Substitutions in a helical minibinder against a cyclophilin-like domain

A tryptophan, set in a stretch of helix among strands and loops, is the most distinctive residue at this site. Tyrosines, small polar residues and charges of both signs make up much of the rest. The target is a cyclophilin-like domain-containing protein from Alphaproteobacteria, possibly just one domain of it. All structures and changes in binding described here came from computation, and none from experiment.

The target sequence: MNGDYRLTRRTLLMAGALSPLLPPFTHAQEQALMNVRFSFSDQNFTATLFDNVSARDFASMLPLEVEVSDYSTNEKIAYLPRKLNPEARGPFPNAAPGDLCYYIPWGNLALFHGDYISTRDLIRLGRLDGGVTPLLERGTYPMRMTRIS

The starting binder, 74 residues long: MTPEERRDELIEEFVKRNNERYSPQFKGLLAIAERAKKSGDAELYNAAERQLAELNEQKQAEQRQFLAELEAAQ

Here is the predicted structure of the unmutated complex.
């Protein structure tokens, strides 16, 4: 009985041959989206990160637990343990509530829940998936951030 | 410096000054609201929230005026 062993050899050869057969055009659907879960207090929410160098740098630091607090009336902030790569600095179009940003001069995340102005001091890392309601709970809390993809 | 770079610098300077002008007032009102929430003082909490909303609207109105003036100068 020697029939089952041949499948493994053919699989290895076909794997090498299959790489040239993959269609080059499915980038947008086949790119791995980086997703991050945030939790603080009773809030649990997710964000989808953009595919840029600064967002990948942020994702590479996770998991983290940092303090989140209110700043102004339109954002939560959380300081990161180091600076991100600033290559994806703004300004950027269509700044909106629900944007997950990084403020270069202070080295903090900025989770916007109100209107704001995009500048060269901000990097937009991604967007919250389910709207801004979790950010509206005022206070200072430990916040856990974990990559889920 | 290009005209686009000069525009970006003007916006950055405005945003910094605008935040610095309003930041102490926001910080004070946020502290009042948080203390009122912890002590169960609903009247003080609601008053602080109303003042935060009014102050934010004032800040946003200044931002809209600045951006309108910047557009008109092009």
């Amino acid at each position: 009985m020697n029939g089952d062993y041949r499948l493994t050899r053919r699989t290895l050869l076909m794997a090498g041959a299959l790489s040239p057969l993959l269609p080059p055009f499915t980038h947008a659907q086949e790119q791995a989206l980086m997703n991050v879960r945030f939790s603080f207090s009773d809030q649990n929410f997710t964000a989808t990160l953009f595919d840029n160098v600064s967002a990948r740098d942020f994702a590479s630091m996770l998991p983290l637990e940092v303090e989140v607090s209110d700043y102004s009336t339109n954002e939560k902030i959380a300081y990161l343990p180091r600076k991100l790569n600033p290559e994806a600095r703004g300004p950027f179009p269509n700044a909106a509530p629900g944007d997950l940003c990084y403020y270069i001069p202070w080295g903090n995340l900025a989770l916007f829940h109100g209107d704001y102005i995009s500048t060269r001091d901000l990097i937009r890392l991604g967007r919250l998936d389910g709207g801004v309601t979790p950010l509206l709970e005022r206070g200072t809390y430990p916040m856990r951030m974990t990559r889920i993809s | 410096m290009t005209p686009e770079e000069r525009r970006d610098e003007l916006i950055e300077e405005f945003v910094k000054r605008n935040n610095e002008r309003y930041s102490p007032q926001f910080k004070g009102l946020l502290a009042i609201a948080e203390r009122a929430k912890k002590s169960g003082d609903a009247e003080l909490y609601n008053a602080a929230e109303r003042q935060l909303a009014e102050l934010n609207e004032q800040k946003q109105a200044e931002q809209r005026q600045f951006l309108a003036e910047l557009e008109a100068a092009q």

In the starting model, the binder's first helix placed Asp8 against target Pro91 and Arg120, Glu12 in a salt bridge with Arg120, and Val15 against Ile117 and Thr119. Further along, Phe26 lay on target Ser72 and Thr73, and Leu30 on Asp70 and Arg138. From the second helix, Glu49 paired with target Arg138, Leu52 and Asn56 met Thr73, and Gln63 rested on Ile117. Each trial was built on the baseline, meaning the best design up to that point, and compared with it.

The first trial, E12R+F26Y, ranked far worse. No reliable pose emerged, so the new contacts were unknown. Arginine at binder position 12 would face target Arg120, plausibly turning attraction into repulsion, but the hydroxyl added near Ser72 and Thr73 could also have contributed.

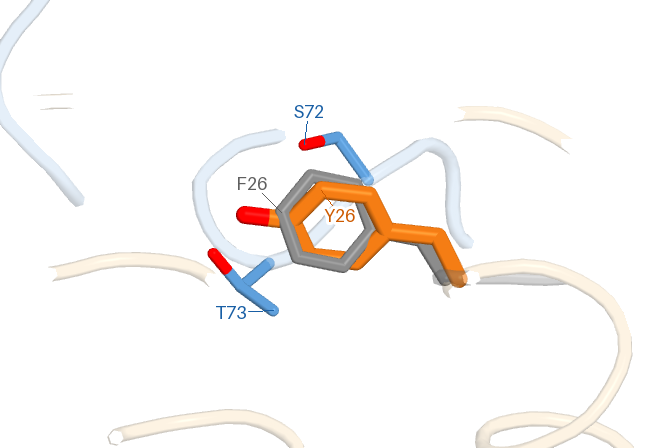
F26Y laid onto the baseline pose near target Ser72 and Thr73, with the old side chain gray, the new one orange and target residues blue. Throughout, dashed lines are the polar contacts of just the one model drawn; the description keeps to bonds found in a majority of the models.

With V15A+L30G, predicted affinity decreased sharply, and the binder could not be placed with confidence. Both substitutions removed nonpolar bulk from the first helix, one beside target Ile117 and Thr119, the other beside Asp70 and Arg138. Glycine also tends to weaken a helix.

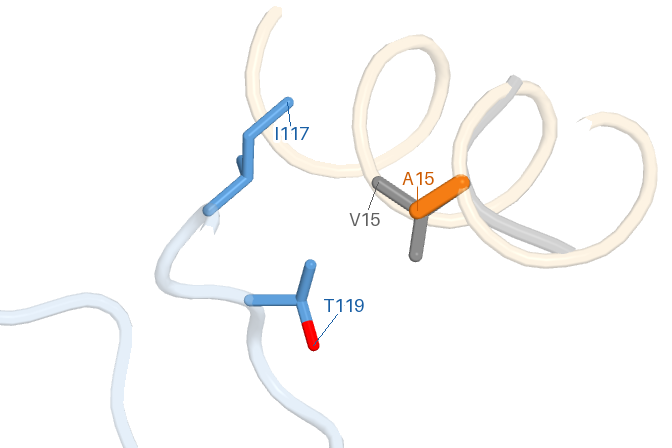
V15A superimposed on the baseline pose, with target Ile117 and Thr119.

K16L ranked far worse too, leaving the pose uncertain. Lys16, in the binder's first helix, had made no consistent contact with the target, so the contacts offered no explanation.

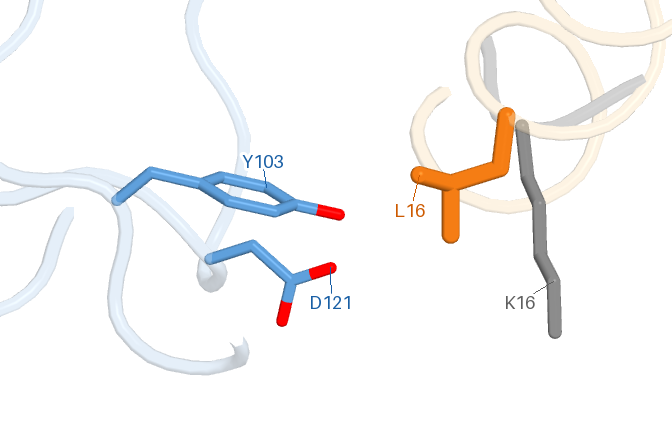
K16L superimposed on the baseline pose, with target Tyr103 and Asp121.

E9D+L52K brought a large decrease in predicted affinity and no dependable pose. Binder Glu9 had only grazed target Arg120, while Leu52 had rested on Thr73. A lysine there would put positive charge near target Arg138, which may have been costly, though the substitutions were not tested apart.

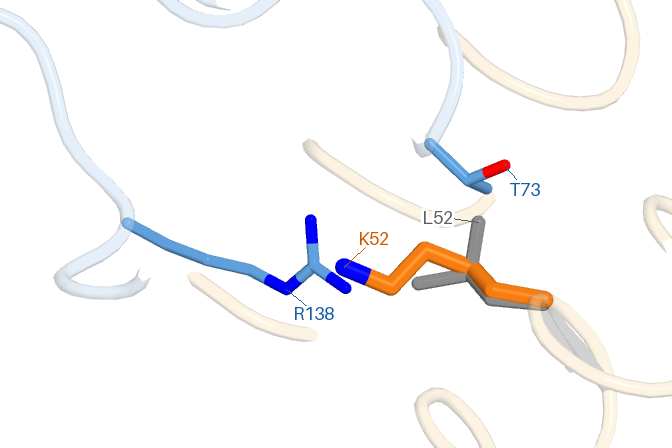
L52K overlaid on the baseline pose, with target Thr73 and Arg138.

The next trial, E34G+K37L, ranked far below the baseline and also lacked a convincing pose. These first-helix residues had lightly brushed the target loop running from Glu137 to Thr140. Losing their charges beside a polar loop might have mattered, as might putting glycine in the helix.

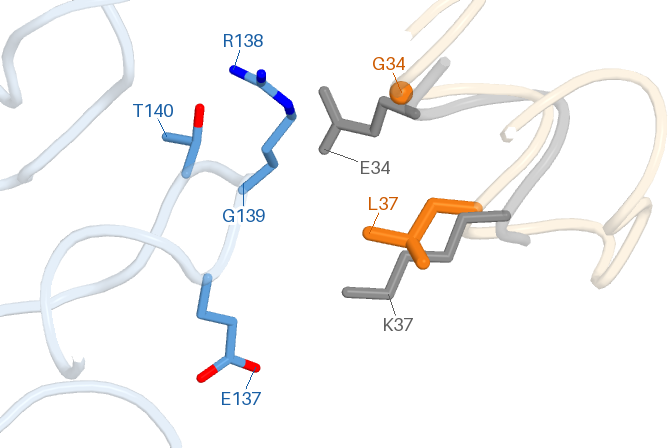
E34G+K37L overlaid on the baseline pose, with target Glu137, Arg138, Gly139 and Thr140.

For I11L+E57R, predicted affinity decreased, and placement was again unreliable. Binder Ile11 had skimmed target Ile117, Ser118 and Thr119, and Glu57, in the second helix, had no lasting partner. Such faint contacts said little about the cause.

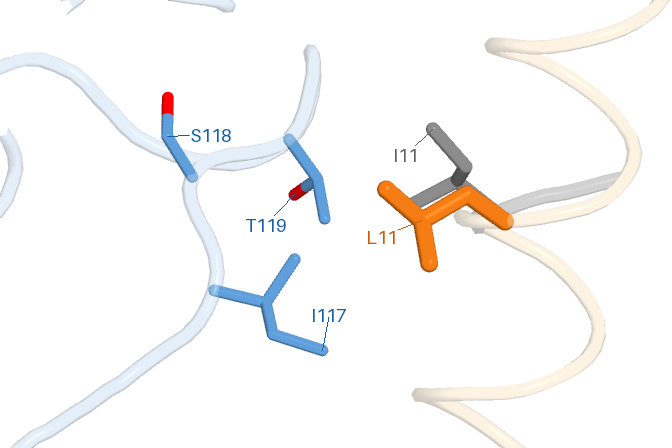
I11L laid onto the baseline pose, with target Ile117, Ser118 and Thr119.

N19K+S23T ranked far better. Binder Asn19 and Ser23, a turn apart on the first helix, had scarcely reached target Tyr71. Now Lys19 lay against Tyr71, Tyr103 and Trp106, while Thr23 hydrogen-bonded to Tyr71 and packed against both it and Trp106. Aromatic rings suit lysine's long chain and positive tip, and threonine adds a methyl while keeping a hydroxyl, so the pair probably filled an unused aromatic patch. Elsewhere, binder Glu34 gained hydrogen bonds to target Thr140, while Phe26 and Leu52 eased away from Thr73. This design became the baseline.

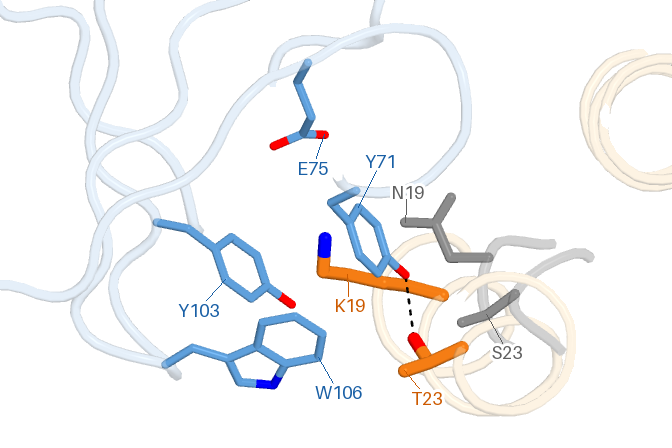
N19K+S23T with target Tyr71, Glu75, Tyr103 and Trp106.

E12S+K19N then ranked worse. Binder Ser12 gave up the salt bridge to target Arg120 and gained a hydrogen bond to Asp121. The restored Asn19 fell short of Tyr103 and Trp106, and binder Thr23 lost Trp106 as well. Retreat from the aromatic patch was a plausible cause, although this trial could not separate the two substitutions.

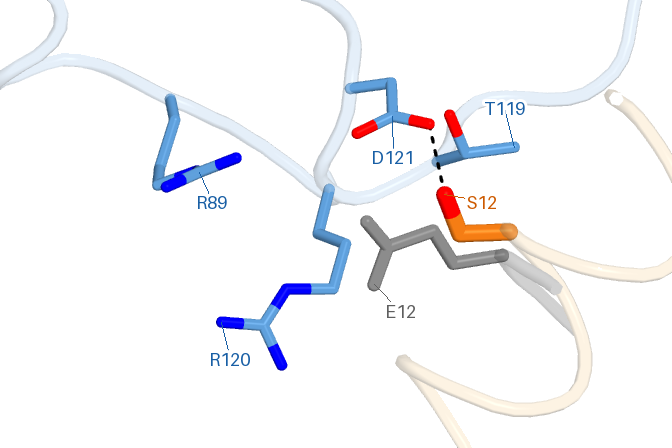
E12S with target Arg89, Thr119, Arg120 and Asp121.

When K16L was tried on this baseline, predicted affinity decreased steeply. Binder Lys16 had by now formed a salt bridge with target Asp121, whereas leucine merely grazed Tyr103, and Thr23 slipped off Trp106. The earlier loss had occurred without that bridge, so the bridge alone seemed insufficient to explain the preference for lysine.

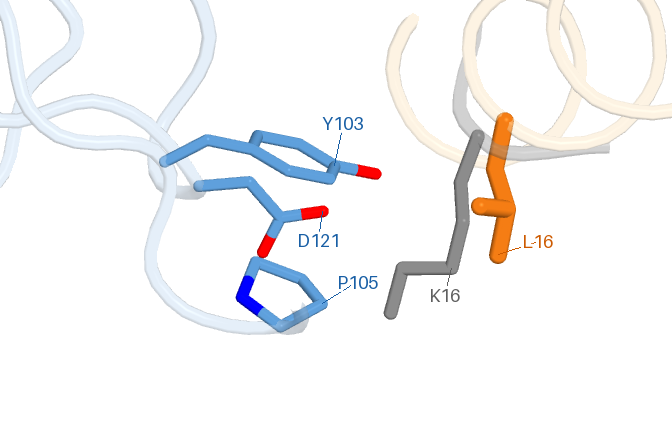
K16L with target Tyr103, Pro105 and Asp121.

N56A ranked about level with the baseline, which was retained. Alanine in the second helix still touched target Thr73 but could not hydrogen-bond to it, and binder Lys37 lost a salt bridge to Glu137. Neither interaction appeared essential here.

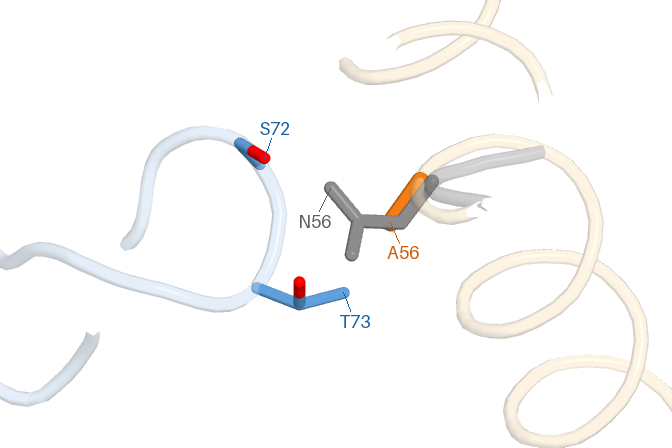
N56A with target Ser72 and Thr73.

Predicted affinity decreased greatly with K37N+L52D, and no trustworthy pose was found. Binder Lys37 had paired with target Glu137, and Leu52 had sat just within reach of Thr73 and Arg138. Since that salt bridge had just proved dispensable, replacing leucine with a short, charged residue less suited to helices was a reasonable suspect.

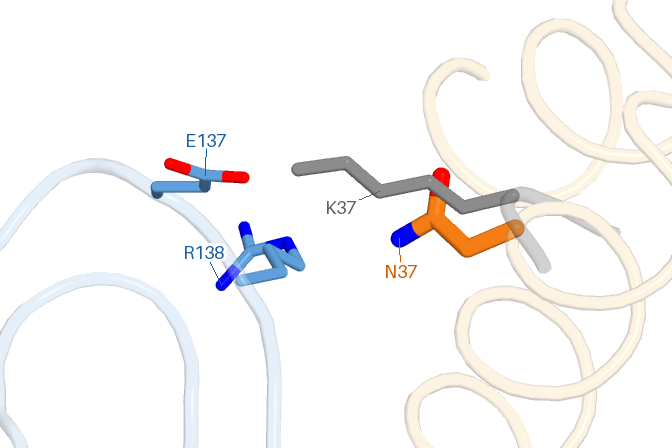
K37N overlaid on the baseline pose, with target Glu137 and Arg138.

K59Y ranked worse. Neither side chain at this second-helix position held a contact with the target. Binder Lys19 gained a backbone hydrogen bond to target Tyr71 and Lys37 lost Glu137, but these shifts did not clearly account for the result.

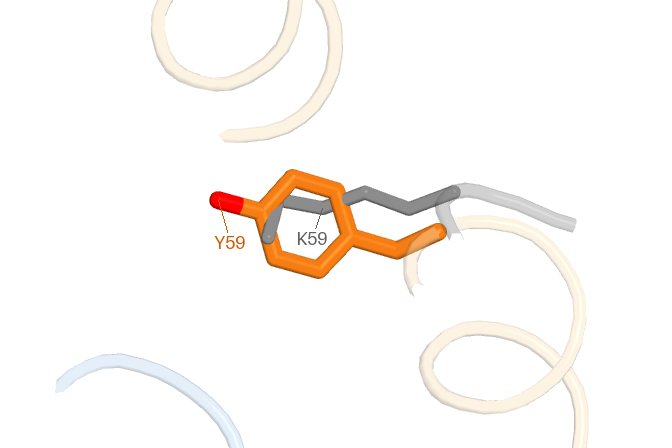
K59Y, with no target residue near enough to draw.

L52F caused a large decrease in predicted affinity, with the pose left in doubt. Binder Leu52 had only marginal contact with target Thr73 and Arg138. With lysine, aspartate and now, in isolation, phenylalanine all appearing in much lower-ranked designs, leucine perhaps served the packing of the binder's own helices.

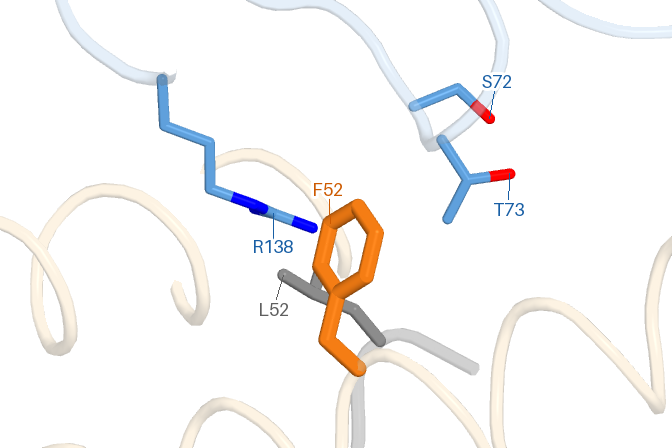
L52F with target Ser72, Thr73 and Arg138.

L30F ranked far worse. The ring kept leucine's contacts with target Asp70, Tyr71 and Arg138 and added Ser72, but binder Glu34 lost its hydrogen bonds to Thr140 and Glu9 drew away from Arg120. A bulky nonpolar ring probably fitted poorly among these polar groups and nudged the first helix.

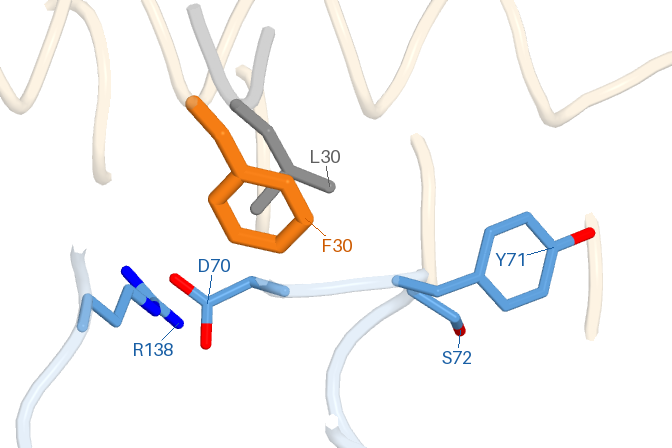
L30F with target Asp70, Tyr71, Ser72 and Arg138.

With D8G+K19E, predicted affinity decreased markedly. Binder Gly8 abandoned target Pro91 and Arg120, while Glu19 lost Tyr103 and Trp106 and only brushed Tyr71 and Ser72. A carboxylate is a poor partner for aromatic faces, and target Glu75 lay nearby, though the glycine may have shared the blame.

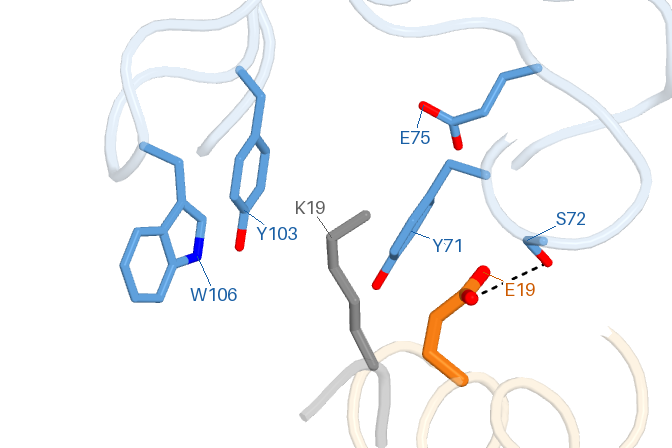
K19E with target Tyr71, Ser72, Glu75, Tyr103 and Trp106.

E12S+E34D ranked better and was carried forward. Both side chains drew back: binder Ser12 lost the bridge to target Arg120 but also ended a close approach of like charges with Asp121, and Asp34 gave up the hydrogen bonds to Thr140. Binder Lys16 exchanged its Asp121 bridge for packing on Pro105. Relieved repulsion may have helped, but the contacts did not settle which substitution was responsible. The result did suggest that K19N had driven the decline seen with E12S+K19N.

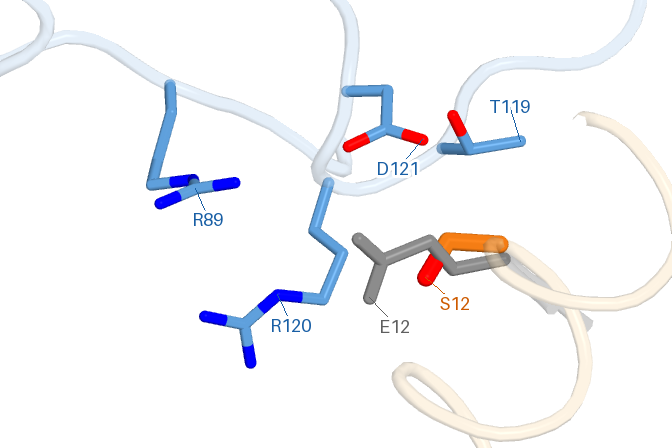
E12S with target Arg89, Thr119, Arg120 and Asp121.

Predicted affinity increased with L30H, which joined the baseline. Where leucine had only packed, binder His30 hydrogen-bonded to target Arg138 and the backbone of Ser72 while staying against Asp70. Binder Ala33 settled onto Arg138, and Asp34 formed a salt bridge with it, despite nearing the like-charged Asp70. Histidine's smaller, polar ring apparently satisfied groups that phenylalanine could not, although the two were tested on different baselines.

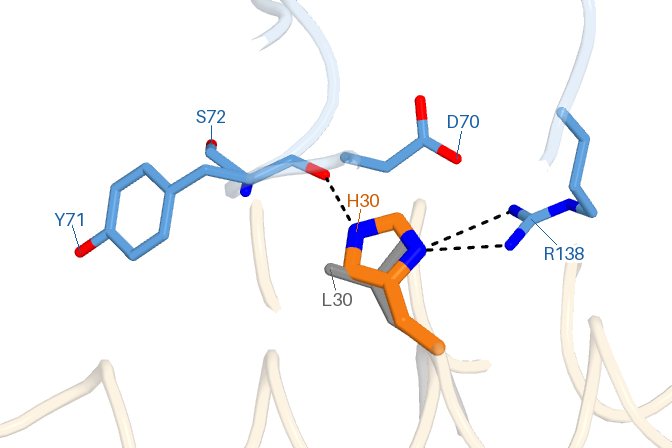
L30H with target Asp70, Tyr71, Ser72 and Arg138.

N56H+K59Y left predicted affinity essentially unchanged and was not kept. Binder His56 preserved the hydrogen bond to target Thr73 and reached Asn74, while Tyr59 lost the lysine's glancing contact with Ser72. The earlier penalty for K59Y was not evident in this setting.

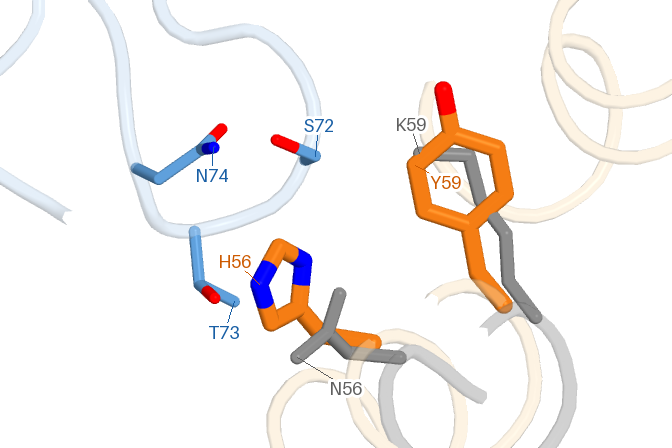
N56H+K59Y with target Ser72, Thr73 and Asn74.

N56H alone also ranked about the same, so the baseline stood. The binder's histidine hydrogen-bonded to target Ser72 as well as Thr73 and touched Asn74. As with alanine, changing the hydrogen bonding here seemed to matter little.

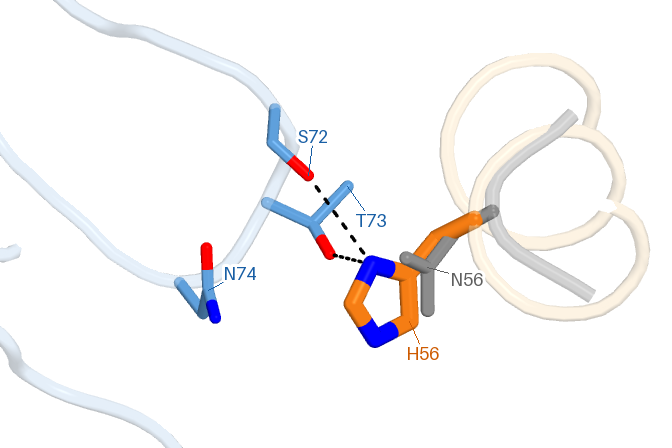
N56H with target Ser72, Thr73 and Asn74.

The best design overall therefore carried E12S+N19K+S23T+L30H+E34D. It ranked far better than the start, and its interface was predicted with confidence.

Its sequence: MTPEERRDELISEFVKRNKERYTPQFKGLHAIADRAKKSGDAELYNAAERQLAELNEQKQAEQRQFLAELEAAQ

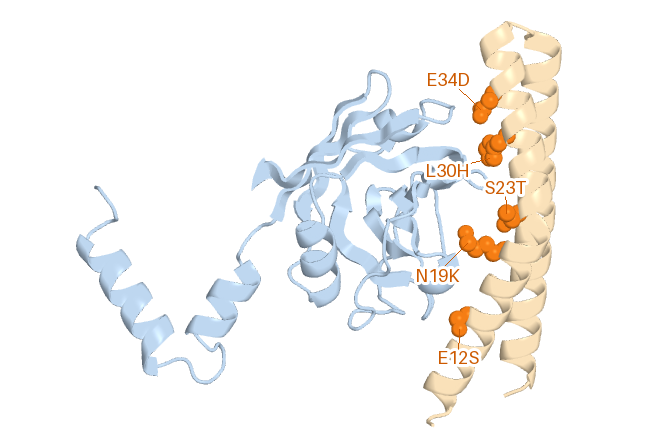
The final complex, with the target pale blue, the binder pale orange and side chains that differ from the start shown as orange spheres.

For this target, the predictions favored an interface carried mainly by the binder's first helix. The aromatic patch of target Tyr71, Tyr103 and Trp106 was best met by a long, positive lysine at binder position 19 together with threonine at 23. The polar cluster of target Asp70, Ser72 and Arg138 favored a hydrogen-bonding histidine at 30, with binder Asp34 and Glu49 supplying negative charge around Arg138. Lysine at 16 and leucine at 52 were worth keeping, even where their contacts looked slight. Binder Asp8, Val15, Phe26 and Lys37 completed the modelled surface, though none was tested alone. Position 12 accommodated a small serine, and position 56 was tolerant.

The predictions argued most directly against leucine at 16 and phenylalanine at 30 or 52. Paired substitutions also cautioned against a short or acidic residue at 19, arginine facing target Arg120, charge at 52 and glycine in the first helix. Matching the chemistry of each patch appeared to count for more than simply adding contacts.